The target is a TetR/AcrR family transcriptional regulator from Acetobacteraceae.

Target sequence: MTGATSSDAIISAFWRVLADRGWHGVTMRGIAAEAGIPLAELRRSFDGPQAILAAHGRTVDAAVLEGTVDDPSASARDRLFDVLMRRLDALQPDRAGVVRLMHDLPTAPLLALQLSTQMLPSMAWMLEAAGLDATGPSGLLRAKGLGTVWLAGLRAWEKDESADLSATMAALDRALDRADRIARMFGFAPREPAAASAGHTSPIETLDESGAAADPV

Starting nanobody, with each chain numbered sequentially: QWQLVESGGGLVQAGGSLRLSCTASGFLLSRYVTGWYRQTAGNEREWVAFIGLPFRPEYADSVKGRFTISRDNAKNTVYLQMNSLKPEDTAVYYCAAKRWNLDPDERGMKTYWGQGTPVTVSS

Modelled complex:
Amino acid sequence: MTGATSSDAIISAFWRVLADRGWHGVTMRGIAAEAGIPLAELRRSFDGPQAILAAHGRTVDAAVLEGTVDDPSASARDRLFDVLMRRLDALQPDRAGVVRLMHDLPTAPLLALQLSTQMLPSMAWMLEAAGLDATGPSGLLRAKGLGTVWLAGLRAWEKDESADLSATMAALDRALDRADRIARMFGFAPREPAAASAGHTSPIETLDESGAAADPV
Amino acid sequence: QWQLVESGGGLVQAGGSLRLSCTASGFLLSRYVTGWYRQTAGNEREWVAFIGLPFRPEYADSVKGRFTISRDNAKNTVYLQMNSLKPEDTAVYYCAAKRWNLDPDERGMKTYWGQGTPVTVSS
Repeated sequence: MTGATSSDAIISAFWRVLADRGWHGVTMRGIAAEAGIPLAELRRSFDGPQAILAAHGRTVDAAVLEGTVDDPSASARDRLFDVLMRRLDALQPDRAGVVRLMHDLPTAPLLALQLSTQMLPSMAWMLEAAGLDATGPSGLLRAKGLGTVWLAGLRAWEKDESADLSATMAALDRALDRADRIARMFGFAPREPAAASAGHTSPIETLDESGAAADPV
Repeated sequence: QWQLVESGGGLVQAGGSLRLSCTASGFLLSRYVTGWYRQTAGNEREWVAFIGLPFRPEYADSVKGRFTISRDNAKNTVYLQMNSLKPEDTAVYYCAAKRWNLDPDERGMKTYWGQGTPVTVSS
């Protein structure tokens, strides 16, 4: 263990190099130097900078899943807000690099395409983290809708230098509100899996999980 | 029933150390921005340290390098380790939990307070 560099150390070095040099200045030689490892060792773990970025995305999603707390009294909207805030918090240690990457994306269209294709599976995992149905064509639409919320939150987060991320929270709240209204209008609003809802016995409960309202059966 | 219960305050000589604890019941601190404020006689509460969602500690300039905040999610407890204490650190210390309320009628940041634990640093 002490003689080998973990993927986390390599990912951290990747972000430091990106923060310093921008996306177009990232090289595997630079990452290896920053991580303090031989270039050959880095090659054994990763095919290139794009692979390191993809691995980071998976570690972020895993961290959100590990931090998930089951709270059946929380509304679907509350759970999604918490999940996406945890996802942003998982990015905080590497903020300087992530913000620099976002600035460079307009000049890196192949990278932007890669990140776009990776966002949809990540949002499906975020629905799973919130205990919401991510299956089938409706699940795909829910994941796409959540993606728009995520991007709105991420854009606000890019500009939010505050310690409590209050501007980010406000932006995420409003994006969730808008996306939820659109989703309900077109029939793909967030949905509990049928087994999870079986414990609630009131037949009068509605689909609206936004507050003190009754739960659907 | 919602409660924040502080402990660990007391009297200590300058240069000494104390560890404050705050345990929540009725809700999960991991869902909250959690931290500590302090209040001296005749003044408003001032923030001391808080731990963000989920894991970025922040400190007031007056305590940086001397105080350390941490959270144990399994015990639903937040800690403030106070080292190199000075007489000006004398205050009542309050645990606080902050969360964005999504209810349209009460939208915004909501803060829940503990009862406070007094800390006195003698010279």

All structures and binding outcomes here are computed predictions, untested by experiment.

## Round 1: L102N/R107Y

Problem: Does L102N/R107Y, in the binder's CDR3, leave binding intact?

Solution: No, it severely impairs predicted binding. In the starting design, our parent, L102 lies against target R77, D78, F81 and D173, while R107 forms a salt bridge with D173. The variant cannot be placed reliably on the target, and neither swap can be blamed alone.

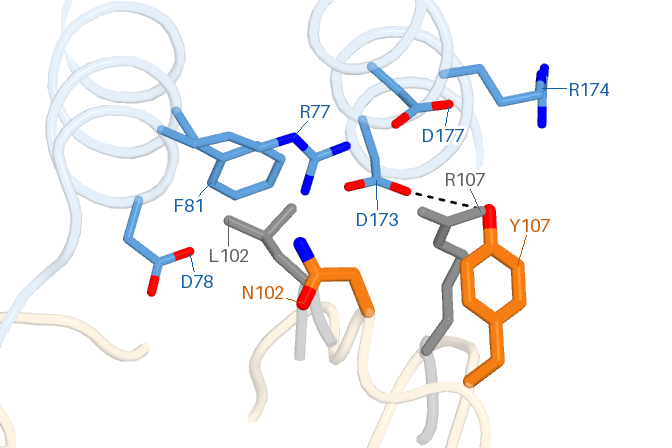
L102N/R107Y, with old side chains gray, new ones orange and target residues, including R77, F81 and D173, blue. These views use one predicted model apiece and draw its polar contacts as dashes; only those that persist from model to model count as bonds in the text.

## Round 2: L102H/R107K

Problem: Does L102H/R107K enhance binding to the target?

Solution: No, predicted binding is essentially unaltered, so the parent stays. The binder repositions, with H102 touching target F81 and hydrogen bonding to D78 and D173. K107 pairs with target D173 and D177. Keeping both bulk and positive charge may explain the tolerance.

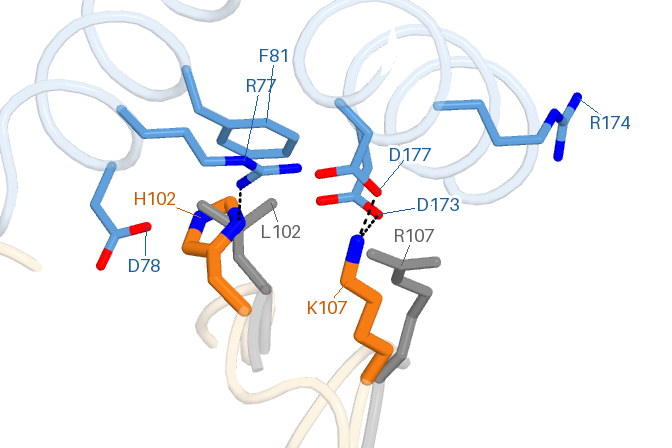
L102H/R107K near target D78, F81, D173 and D177.

## Round 3: R107N

Problem: Would R107N alone compromise the binder's hold?

Solution: Yes, the predicted hold weakens. Asparagine cannot reproduce arginine's salt bridge with target D173, and no dependable bound arrangement emerges. Positive charge seems useful here despite the like charge of nearby target R77.

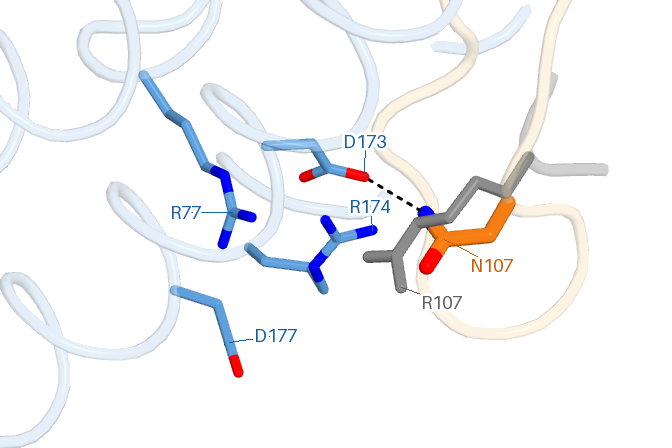
R107N beside target R77, D173 and D177.

## Round 4: L53F/P54L

Problem: Is the CDR2 variant L53F/P54L a stronger binder than the parent?

Solution: Yes, it is predicted to be far stronger and becomes the parent. The old residues only graze the target. Now F53 rests against target M85, R86, D89 and M169, L54 meets R86, D89 and A90, and both backbones hydrogen bond to D89. The binder resettles, bringing its W47 onto target A163 and its M109 onto S166. Fuller packing plausibly helps, though the swaps' shares are unresolved.

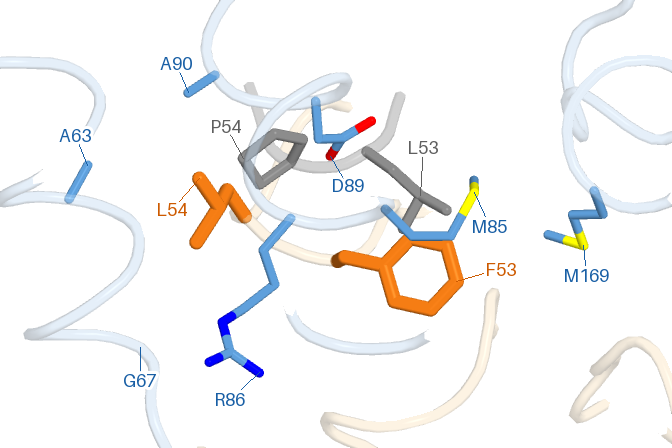
L53F/P54L among target M85, R86, D89, A90 and M169.

## Round 5: R99A

Problem: How does R99A, in CDR3, stack up against the parent?

Solution: Far behind it in predicted binding. R99 forms salt bridges with target D78 and D82, whereas alanine makes no lasting contact and the binder moves. This acidic pair appears to need a positive partner.

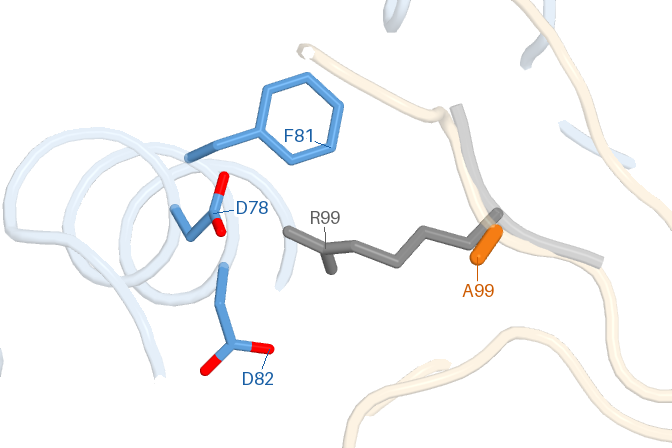
R99A facing target D78, F81 and D82.

## Round 6: L54A

Problem: Does L54A leave binding intact?

Solution: Yes, predicted binding is essentially untouched, and the parent keeps leucine. Alanine gives up contact with target R86 and A90 but still touches D89 and keeps the backbone hydrogen bond to it. That bond may matter more than side-chain size.

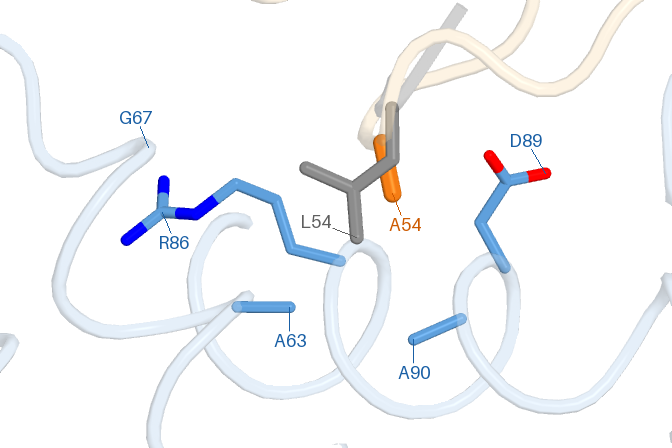
L54A beside target R86, D89 and A90.

## Round 7: G52K

Problem: Does G52K, in CDR2, enhance binding?

Solution: No, modelled binding is about the same, and glycine stays. Glycine skims target D89, and lysine only brushes D89, A163 and L165, forming no salt bridge. Binder R56 gains contact with D89 to no evident benefit.

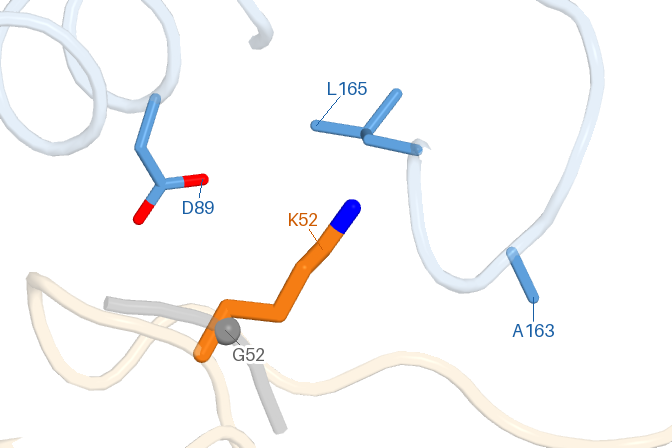
G52K near target D89, A163 and L165.

## Round 8: L54A/K98P

Problem: Would L54A/K98P loosen the binder's hold?

Solution: Yes, the expected loss is large. Proline removes the salt bridge from CDR3's K98 to target D164. The binder shifts, its F53 leaving target M169 and its R99 losing D78. Since L54A alone is tolerated, K98P is the likely cause, through lost charge, a constrained backbone or both.

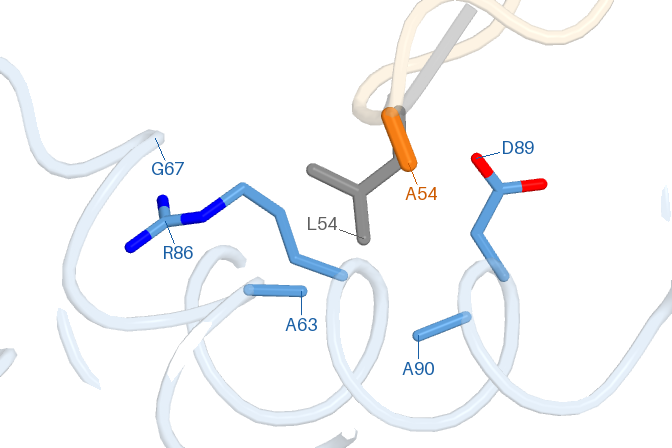
The L54A swap of this pair, near target R86, D89 and A90.

## Round 9: F50I/T111I

Problem: Is F50I/T111I a stronger binder than the parent?

Solution: No, it is predicted to be equivalent and is set aside. In CDR2, F50 lies against target A163 and D164, while isoleucine scarcely reaches A163. Binder L54 picks up target A63, and CDR3 position 111 has no persistent contact with either side chain. The ring at 50 appears dispensable.

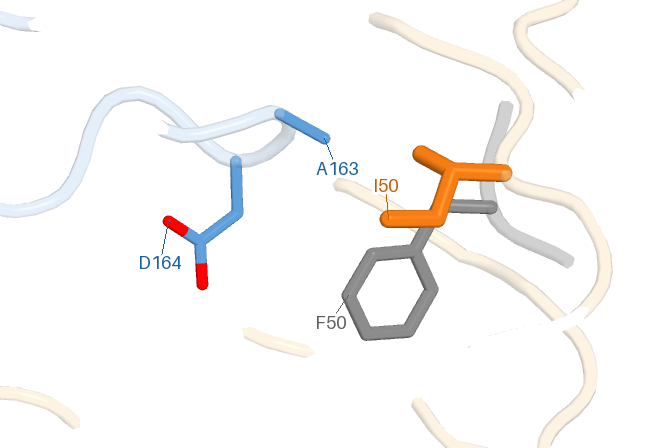
F50I beside target A163 and D164.

## Round 10: M109W

Problem: How does M109W, in CDR3, compare with the parent?

Solution: It falls behind in predicted binding. Methionine nestles against target S166 and M169. Tryptophan keeps M169, adds D164 and hydrogen bonds to S166, so the contacts do not explain the decline.

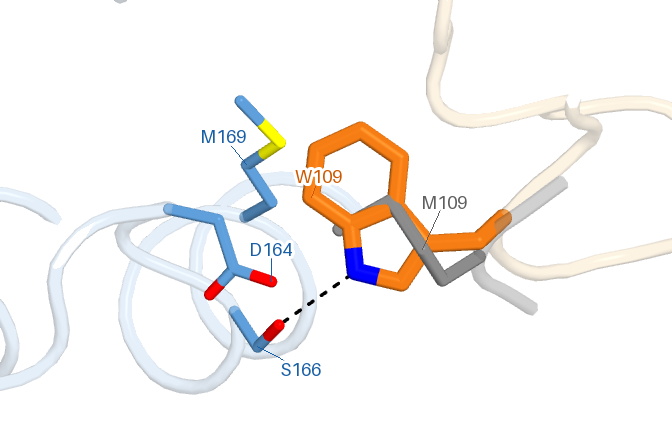
M109W near target D164, S166 and M169.

## Round 11: W100Y

Problem: Does W100Y, in CDR3, leave binding intact?

Solution: Yes, and it improves predicted binding, so it joins the parent. Both rings contact target F81, M169, A170 and D173. Tyrosine drops the hydrogen bond to D173, while binder L54 gains target A63. The smaller ring may fit more comfortably, though the contacts give no clear reason.

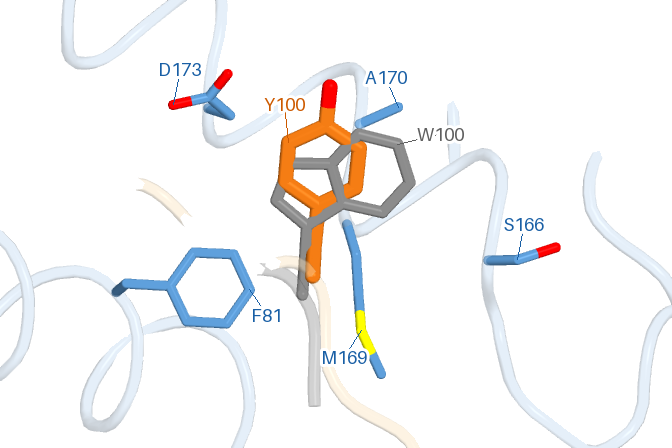
W100Y among target F81, M169, A170 and D173.

## Round 12: F50Y

Problem: Does F50Y enhance binding?

Solution: No, computed binding hardly changes, and phenylalanine stays. Either ring sits against target A163 and D164, and the added hydroxyl finds no hydrogen-bond partner on the target.

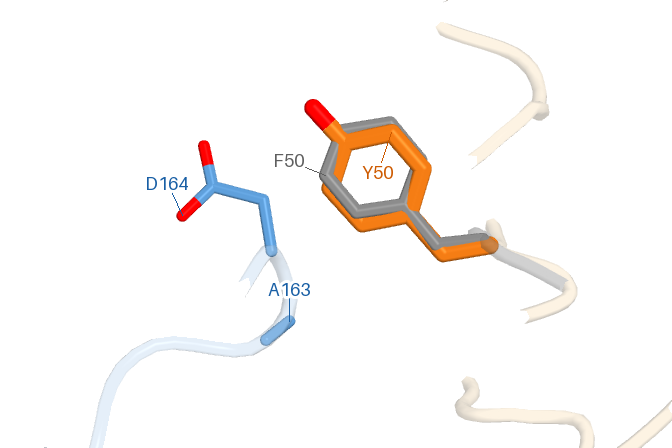
F50Y beside target A163 and D164.

## Round 13: L54V/L102M

Problem: Would L54V/L102M compromise the binder's hold?

Solution: Yes, a weaker hold is predicted. V54 retains target R86 and the backbone bond to D89 but loses A63 and A90. M102 adds target D78 to leucine's contacts, the binder shifts, and its Y100 hydrogen bonds to D173. Tolerance of alanine at 54 casts some suspicion on methionine, but branched valine may behave differently, and neither swap is isolated.

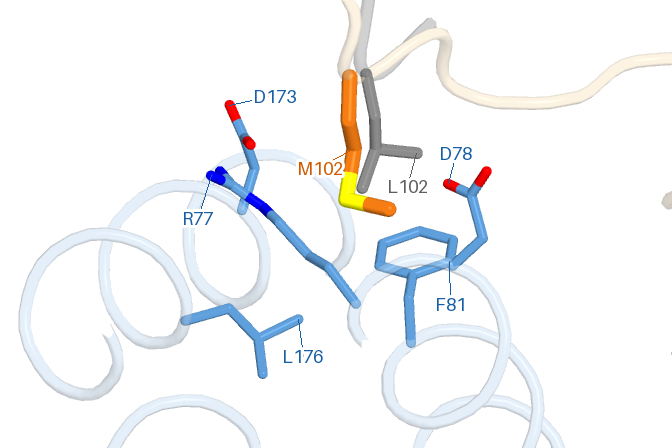
L102M among target R77, D78, F81 and D173.

## Round 14: R56T

Problem: Is the CDR2 variant R56T a stronger binder than the parent?

Solution: Yes, it is modelled as stronger and is carried forward. Threonine keeps arginine's contacts with target Q92 and P93 and adds hydrogen bonds to D89 involving both backbone and side chain. Binder F55 gains a backbone bond to D89, while F53 loses its own and reaches target D82. The richer network around D89 probably accounts for the gain.

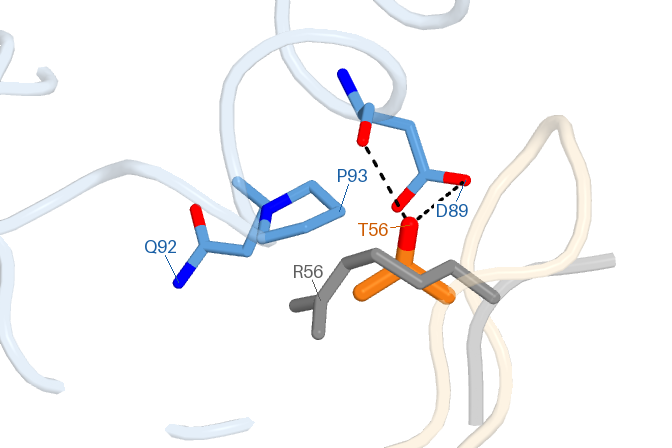
R56T beside target D89, Q92 and P93.

## Round 15: E58N

Problem: How does E58N, in CDR2, stack up against the parent?

Solution: Roughly level in predicted binding, so glutamate stays. Its hydrogen bond to target Q92 gives way to glancing contact with S162 and A163, and binder F50 loses target D164. Neither lost interaction seems essential.

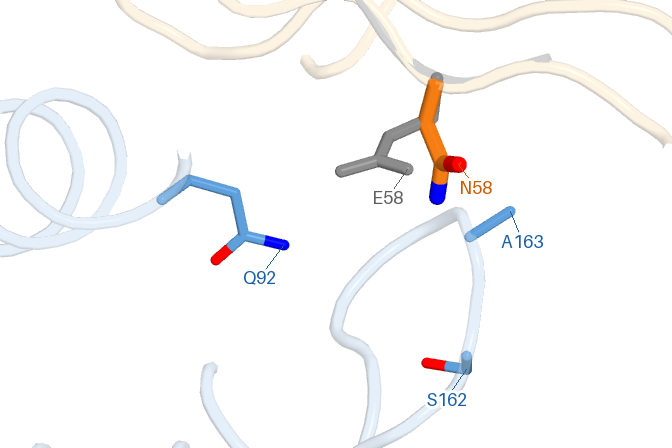
E58N near target Q92, S162 and A163.

## Round 16: S30N

Problem: Does S30N, in CDR1, leave binding intact?

Solution: Yes, predicted binding is much the same, and the parent stands. Both residues merely skim target V69. Binder V33 gains target D164, and binder F55 gains A90 and P93, without apparent benefit.

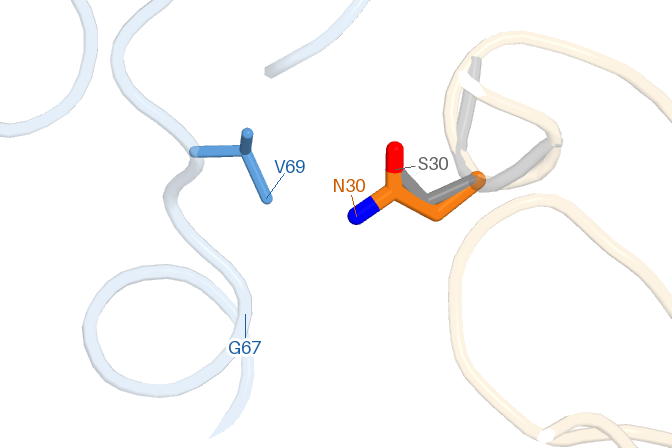
S30N near target G67 and V69.

## Round 17: L54Y/Y100L

Problem: Does L54Y/Y100L enhance binding?

Solution: No, it sharply reduces predicted binding. Y54 loses target R86, and L100 loses target A170. Amid other rearrangements, binder F53 leaves target D82 and F55 loses its bond to D89, although R107 gains a salt bridge with D177. Removing the ring at 100 may be costly, but added bulk at 54 could contribute.

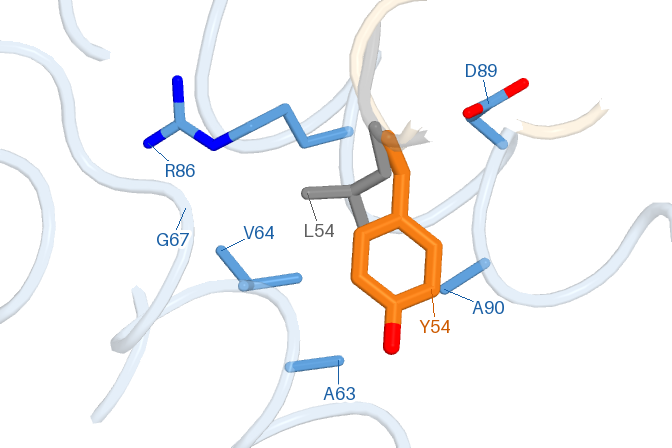
L54Y among target A63, R86, D89 and A90.

## Round 18: L54E/Y100V

Problem: Would L54E/Y100V compromise the binder's hold?

Solution: Yes, the predicted hold is far weaker. E54 gains a salt bridge with target R86 but loses A63, and V100 falls short of target A170. Binder V33 and F53 lose target M169 and D82, respectively, despite gains elsewhere. This again suggests a need for a ring at 100, without separating the swaps.

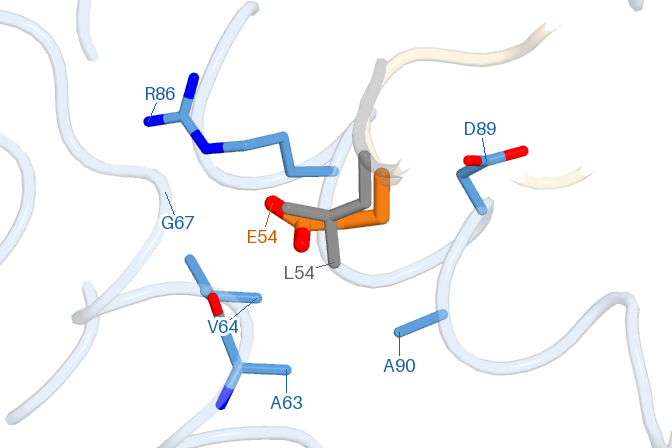
L54E among target A63, R86, D89 and A90.

## What the target favors

The best design overall is the round 14 variant, carrying L53F/P54L/R56T/W100Y. Its interface is modelled with confidence, and its predicted binding is far better than the starting design's.

Final sequence: QWQLVESGGGLVQAGGSLRLSCTASGFLLSRYVTGWYRQTAGNEREWVAFIGFLFTPEYADSVKGRFTISRDNAKNTVYLQMNSLKPEDTAVYYCAAKRYNLDPDERGMKTYWGQGTPVTVSS

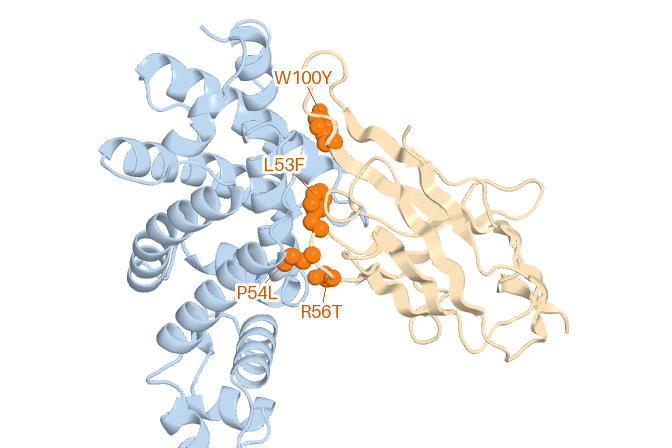
The final complex, with the target pale blue, the binder pale orange and side chains that differ from the start as orange spheres.

In CDR3, the predictions favor positive side chains facing the target's aspartates: binder R99 at D78 and D82, K98 at D164, and arginine or perhaps lysine at 107 facing D173. They also favor an aromatic ring at 100, tyrosine over tryptophan, against target F81, M169 and A170, supported by binder L102 and M109.

In CDR2, they favor F53 against target M85, R86 and M169, together with hydrogen bonds to target D89 from T56 and the backbone at 54 and 55. Leucine and alanine both serve at 54. Binder positions 30, 50, 52, 58 and 111 tolerate the swaps tried but gain nothing from them.

The predictions argue against removing the charge at 99 or 107, against tryptophan at 109 and against proline at 98. Less certainly, since the evidence comes from paired swaps, they disfavor leucine or valine at 100 and proline at 54.